Shaping a nanobody against an anti-sigma factor antagonist

The starting design is a nanobody that rests its three CDR loops on a mostly helical face of the target, an anti-sigma factor antagonist from Bacteroidota. All structures and binding effects described here are computed predictions, not laboratory measurements.

Target sequence: MTETDRPMFDLAVSNGPNWKVFHLKGRLMDQQQADRLMGTLDNELTGDHNTVVLDMGELQYMNSTGLNILINVLTKTRNAGGDTLIAAVSHSVRQLFVVTKLDTVFTITPTVDEAVAKLSA

Starting nanobody: QVQLVESGGGLVQAGDSLRLSCAASGLTLSDAVVGWFRQAPGREREFVASIVGGGITIYGTDSVKGRFAISRDNAKNTMYLQMNSLKPEDTAVYYCAAIEFGDVDDEWKYWGQGTQVTVSS

A model of the two together, with the target as the first chain:
Amino acid sequence: MTETDRPMFDLAVSNGPNWKVFHLKGRLMDQQQADRLMGTLDNELTGDHNTVVLDMGELQYMNSTGLNILINVLTKTRNAGGDTLIAAVSHSVRQLFVVTKLDTVFTITPTVDEAVAKLSA
Amino acid sequence: QVQLVESGGGLVQAGDSLRLSCAASGLTLSDAVVGWFRQAPGREREFVASIVGGGITIYGTDSVKGRFAISRDNAKNTMYLQMNSLKPEDTAVYYCAAIEFGDVDDEWKYWGQGTQVTVSS
């Protein structure tokens, strides 16, 4: 079984008033996928949009390499004066956050709408 | 071969400070989730603190937060735990531990031998 038989990583961006929503899809597990996510962040992060919601509702799998890139996203948004929120994570992906204790570092919400509600308040 | 070696434990009085060190070989601490656990006699091992990525810190309880400070010196590949305002309930064996990014098990796989901290009233 080769890596080409697995769902590819993909992402799409939608805009909020002062935030971006990154819709993650497929599998986040290697450096090429991590570089794509960071590249997208570099293009989308502005002074008016320095907070990112990571929609993980269609992310089927993530390993510790993927988690490391999410830490880099958080760091970059916080250095820009914003934050990174996690939304709609599956049970299995959430366990990676729990084992590493990163569930206490990220704001994690059941849905994208709930994450956005926290930003609109 | 990964090795984590703790040092800096000892016997101190309530209110004193100690600094624990964890020197790593075979593992680059900035490429891992690294942290401290402690185990008091007759109790389960508990999470104390960790540091990840570019310096994001996580603390296990409110009583530790504000008294203990975790840090990492990447040049020395060494993690520290500064413990201030020590209380008798901090008495425990303190363990350095790590999760290597990219590890297939995504668990606290590497552990030191422990260093005893004893706080007398």
């Amino acid at each position: 079984m080769t890596e080409t038989d697995r769902p590819m990583f993909d992402l799409a961006v939608s805009n909020g008033p002062n935030w971006k929503v990154f819709h993650l899809k497929g599998r986040l597990m290697d450096q090429q996928q991590a570089d794509r996510l960071m590249g997208t962040l570099d293009n989308e992060l502005t002074g008016d949009h320095n907070t990112v919601v990571l929609d993980m509702g269609e992310l089927q799998y993530m390993n510790s390499t993927g988690l490391n890139i999410l830490i880099n996203v958080l760091t970059k948004t916080r250095n820009a004066g914003g934050d990174t929120l996690i939304a709609a994570v599956s049970h299995s992906v959430r366990q990676l956050f729990v084992v590493t204790k990163l569930d206490t570092v990220f704001t994690i919400t059941p849905t994208v709408d709930e994450a956005v509600a926290k930003l609109s308040a | 071969q990964v090795q984590l070696v703790e040092s800096g434990g000892g016997l101190v009085q309530a209110g004193d400070s100690l600094r624990l060190s964890c020197a790593a070989s075979g593992l680059t601490l900035s490429d891992a989730v690294v942290g401290w656990f402690r185990q008091a006699p007759g109790r389960e091992r508990e999470f104390v603190a960790s540091i990840v990525g570019g310096g994001i810190t996580i603390y296990g309880t409110d009583s530790v937060k504000g008294r203990f400070a975790i840090s990492r010196d990447n040049a020395k590949n060494t993690m520290y735990l500064q413990m201030n305002s020590l209380k008798p309930e901090d008495t425990a064996v303190y363990y350095c531990a790590a999760i290597e990014f990219g590890d297939v098990d995504d668990e606290w796989k590497y552990w030191g031998q422990g260093t005893q901290v004893t706080v007398s009233s």

Numbering runs sequentially along each chain, not by an antibody scheme. In CDR2, V52, I56 and I58 cover target I71, K101, L102 and V105. Framework F47 also meets target K101, and V33 of CDR1 touches target T100. In CDR3, F101 lies against target S64 and N68, the G102 backbone hydrogen-bonds to target S64, D106 rests on target L96, and W108 hydrogen-bonds to the backbone of target V99. Each design is made from the best so far, called the reference, and compared with it.

What does I56->F do in CDR2? Predicted binding stays about the same. The isoleucine touches target I71 and V105, and the larger ring adds target L102, but the extra reach brings no clear benefit here. The starting design remains the reference.

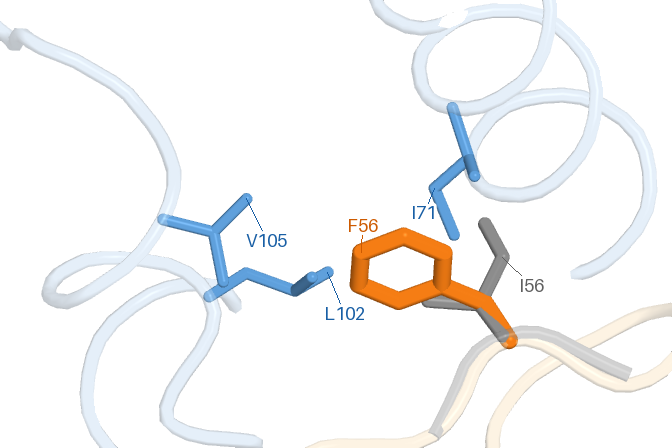
I56->F is shown with the old side chain in gray, the new one in orange, and target I71, L102 and V105 in blue. The close-ups each come from a single predicted structure, whose polar contacts are dashed; some don't hold up in repeat predictions, and the text doesn't count them.

How does V52->E + I58->F + I99->S + E100->T fare? It scores below the reference and cannot be placed reliably on the target. Binder V52 and I58 had covered the largely nonpolar patch around target I71 and L102, where a charge or a bulky ring may fit poorly, though no single mutation can be blamed.

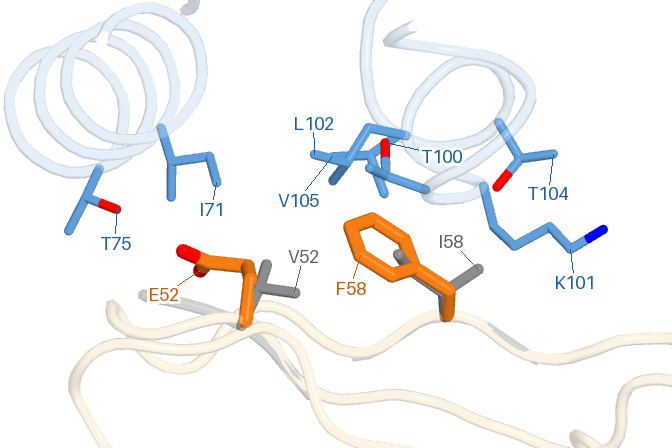
I58->F and V52->E are shown with target I71, K101, L102 and V105.

What about I56->E alone? It is expected to reduce affinity, and its binding position is uncertain. The isoleucine had lain on target I71 and V105. Since phenylalanine is tolerated here, the likely problem is bringing a carboxylate against hydrocarbon side chains.

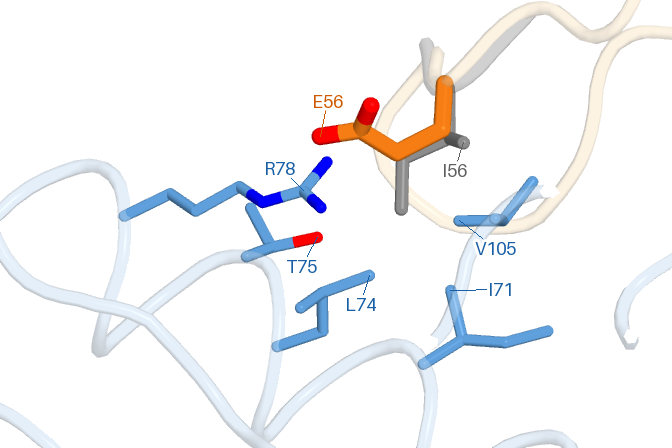
I56->E is shown with target I71, L74, T75, R78 and V105.

What follows from D106->S + W108->Y in CDR3? The pair is predicted to diminish binding, with no dependable pose. Binder D106 had touched target L96, while W108 bonded to the backbone of target V99. Tyrosine may be unable to reproduce that bond, but this design does not separate the two mutations.

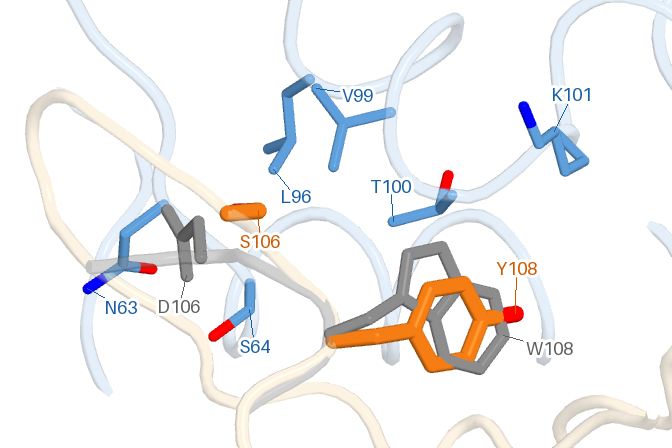
D106->S and W108->Y are shown with target L96, V99 and T100.

How does I56->M + F101->V compare? It is a poorer predicted binder, and its placement is unresolved. Both positions stay hydrophobic, so shape may matter: methionine is more flexible than the isoleucine on target I71 and V105, and valine is much smaller than the ring on target S64 and N68.

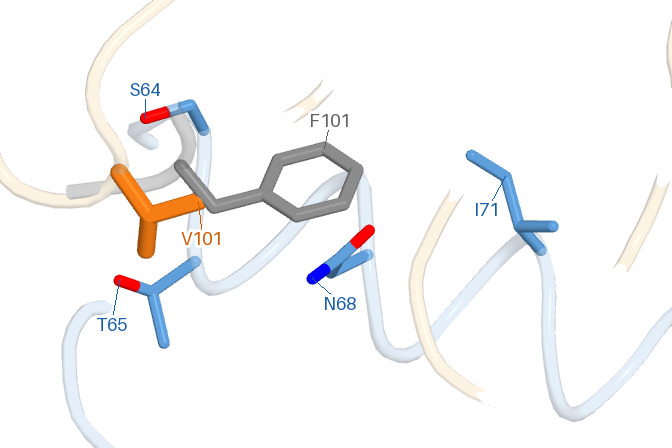
F101->V is shown with target S64, T65, N68 and I71.

What happens with D103->E + V104->D + D105->E + D106->S? This design scores far above the reference. Where D103 only grazed target S64, the longer E103 forms a salt bridge with target R27 and lies against target Y61. Binder positions 104 and 105 had no stable contacts; now D104 brushes target S92 and Q95, and E105 rests on that glutamine. S106 trades the aspartate's contact with target L96 for a backbone hydrogen bond to target Q95.

The nanobody also shifts, so that its D31 gains a backbone hydrogen bond to target S64 and its F101 reaches target L67 and L96. The gain may come from both charge pairing and better burial of the ring. All four mutations pass into the new reference and share the credit.

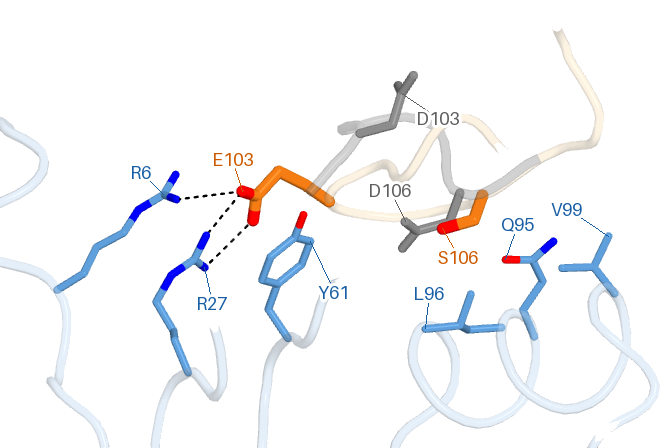
D103->E and D106->S are shown with target R27, Y61, Q95 and L96.

Where does V33->Q + S50->I + G54->P + G102->Y lead? It is expected to hurt greatly, and no reliable complex emerges. The replaced residues had at most light contacts, with target T100 and Y61, which explain little. Larger side chains may crowd the interface, or the loops may need their glycines to bend.

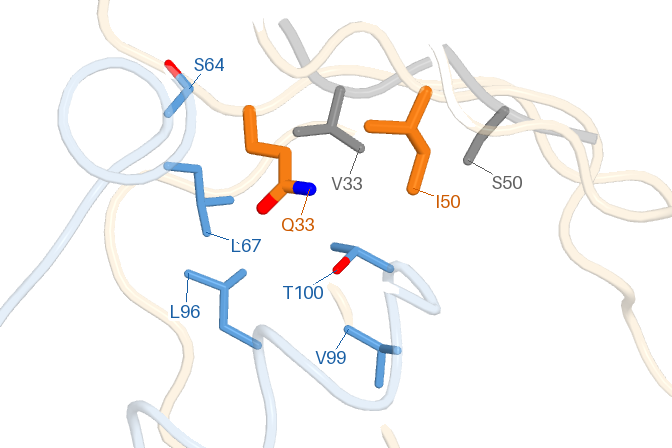
V33->Q and S50->I are shown with target L67, L96, V99 and T100.

What does W108->Y do by itself? It is predicted to diminish binding sharply. Tyrosine still touches target V99 but loses the hydrogen bond to its backbone, presumably because the hydroxyl cannot stand where the indole NH does. The pose moves as well, parting binder D31 from target S64 and binder I99 from target V99.

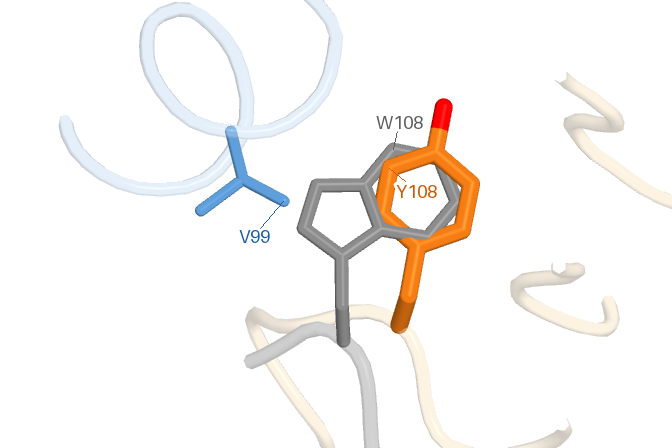
W108->Y is shown with target V99.

How does I56->F fare on the current reference? This time it is expected to enhance affinity, and it is carried forward. As before, the ring keeps target I71 and V105 and adds target L102, so the contacts alone do not explain the different result. Perhaps the shifted pose seats the ring better on this hydrophobic patch.

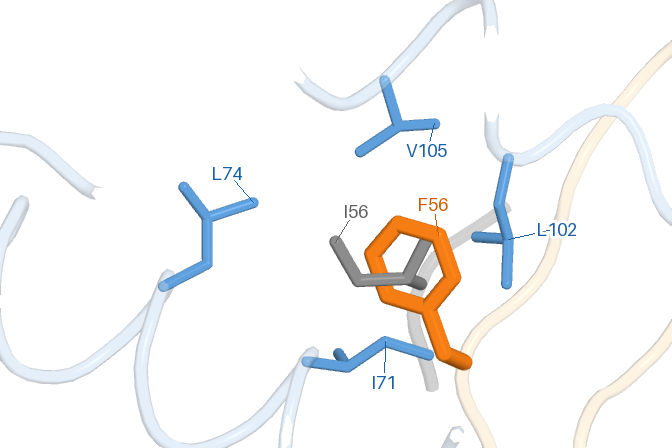
I56->F is shown with target I71, L74, L102 and V105.

What comes of D31->Q + V33->I + S50->L + D104->I? The result is a much poorer predicted binder. L50 now presses on target T100 and K101, I104 finds target M29, and I33 only skims target T100. However, Q31 loses the backbone bond to target S64, and the nanobody moves, taking its F56 off target L102 and breaking its G54 backbone bond to target N68. The added hydrophobic contacts apparently cannot repay those losses.

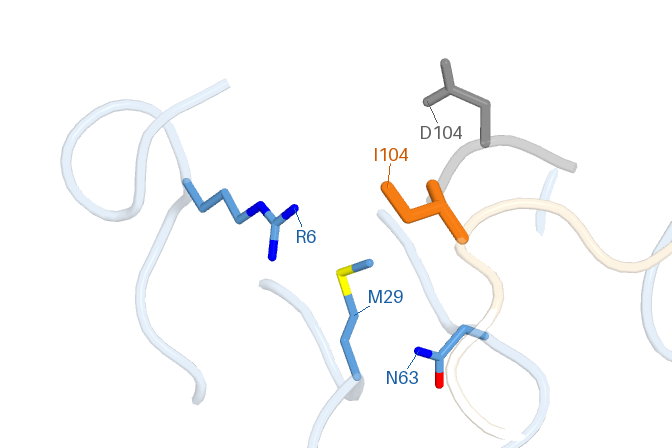
D104->I is shown with target R6, M29 and N63.

What is the effect of F101->L? It scores far below the reference. The phenylalanine spans target N63, S64, L67 and L96, whereas leucine retains only target S64, and binder D31 loses its bond to that serine. Being hydrophobic seems insufficient without the reach of the ring.

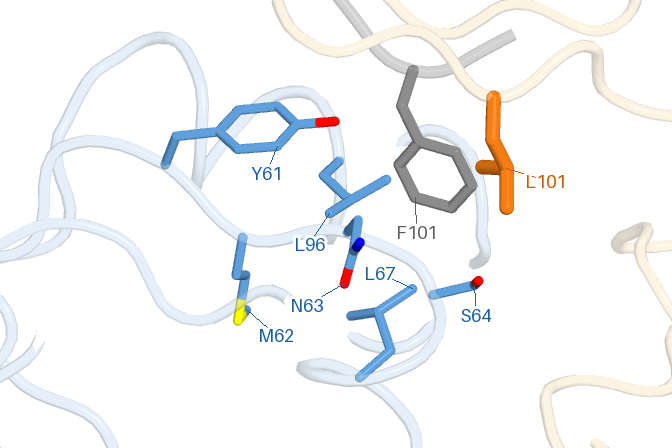
F101->L is shown with target N63, S64, L67 and L96.

And I99->F + E103->D + E107->K + W108->Y? Together they are expected to hurt. F99 adds target L96 to its contacts with target V99 and T100, and K107 stays peripheral. The shorter D103 keeps the salt bridge to target R27 but leaves target Y61, Y108 lacks the bond to target V99, and binder E105 and S106 release target Q95. These losses probably outweigh the extra packing.

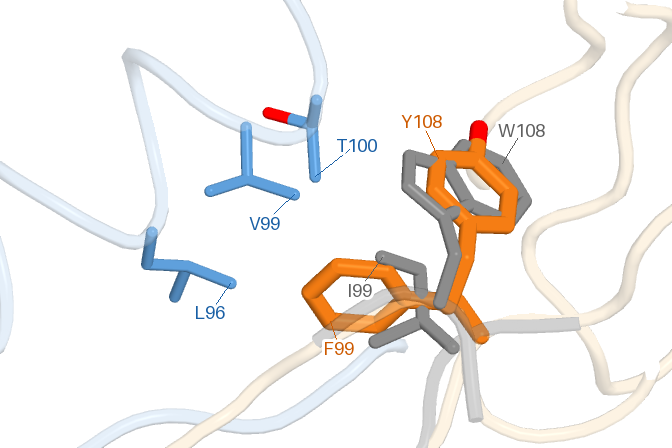
I99->F and W108->Y are shown with target L96, V99 and T100.

What does F101->G change? It is expected to reduce affinity substantially. Glycine makes a backbone hydrogen bond to target S64 but has no side chain to lay on target L67 and L96. Binder E103 also leaves target Y61, and binder E105 and S106 leave target Q95, suggesting that the ring helps position the rest of CDR3.

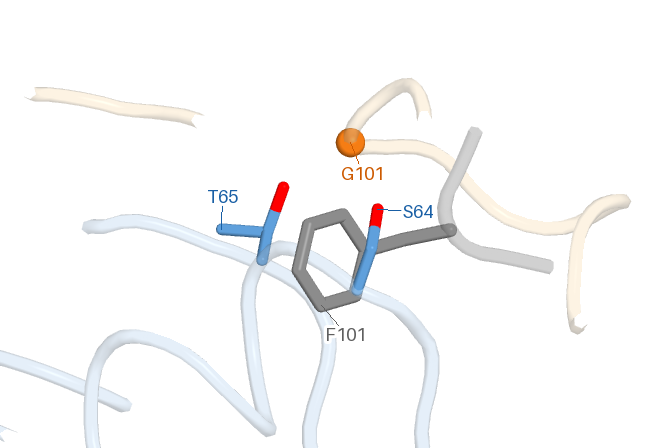
F101->G is shown with target S64 and T65.

How does G54->D + I58->L play out in CDR2? It is predicted to boost binding and becomes the reference. D54 keeps the glycine's backbone bond to target N68 and adds hydrogen bonds to target N68 and N72, whose amides are natural donors for a carboxylate. L58 covers target K101 and L102 as isoleucine did. The new bonds are a plausible cause, though neither mutation is tested alone.

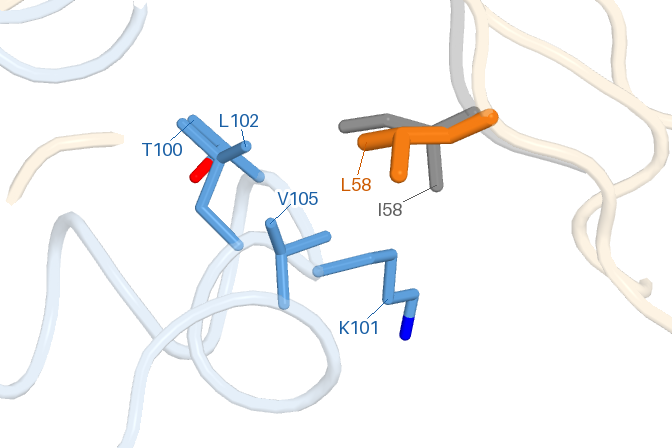
I58->L is shown with target T100, K101, L102 and V105.

What should we expect of L58->E + I99->T + F101->L + S106->D? It scores far below the reference and finds no trustworthy pose. Binder L58 had covered target K101 and L102, I99 had covered target V99 and T100, and S106 had bonded to target Q95. Added polarity at the hydrophobic contacts may contribute, and F101->L was already unfavorable alone.

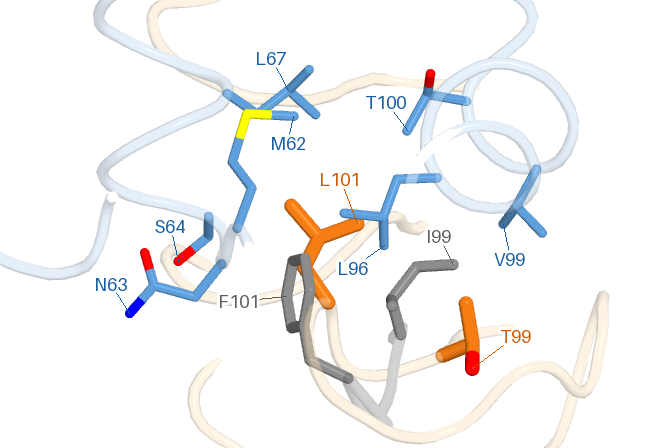
F101->L and I99->T are shown with target S64, L67, L96, V99 and T100.

What difference does F101->Y make? It is expected to hurt considerably. The ring leaves target N63, L67 and L96 and lies on target S64 and N68, perhaps because its hydroxyl cannot be accommodated beside the leucines. As the pose shifts, binder V52 moves from target I71 to target L102. Binder G53 and E100 gain backbone bonds, while binder D31 and D54 lose theirs.

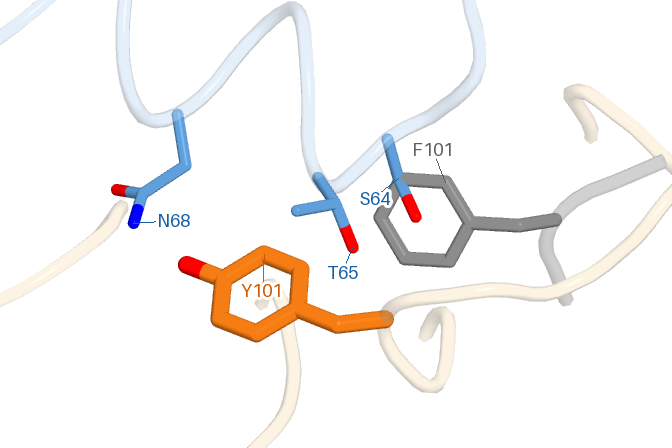
F101->Y is shown with target S64, T65 and N68.

The best design overall carries G54->D + I56->F + I58->L + D103->E + V104->D + D105->E + D106->S. It is a far better predicted binder than the start, with a confidently modelled interface.

Final nanobody: QVQLVESGGGLVQAGDSLRLSCAASGLTLSDAVVGWFRQAPGREREFVASIVGDGFTLYGTDSVKGRFAISRDNAKNTMYLQMNSLKPEDTAVYYCAAIEFGEDESEWKYWGQGTQVTVSS

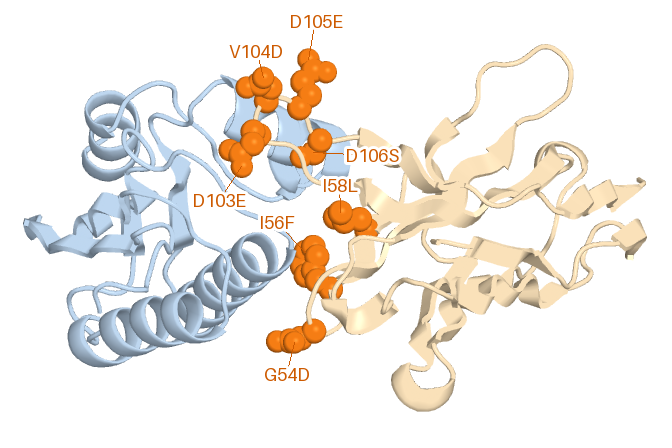
The final complex is shown with the target in pale blue, the binder in pale orange, and side chains that differ from the start as orange spheres.

Against this target, the predictions favor phenylalanine at binder position 101, reaching target L67 and L96, and tryptophan at 108, bonding to the backbone of target V99. They favor hydrophobic side chains at binder 52, 56 and 58 over target I71, L102 and V105, with phenylalanine the best tried at 56. Around these sit polar contacts, supported only by grouped mutations: binder D54 with target N68 and N72, binder E103 with target R27, and binder E105 and S106 with target Q95. The predictions disfavor a negative charge at binder 56, a smaller or hydroxyl-bearing residue at 101, tyrosine at 108, and combinations that add bulk at 33 and 50.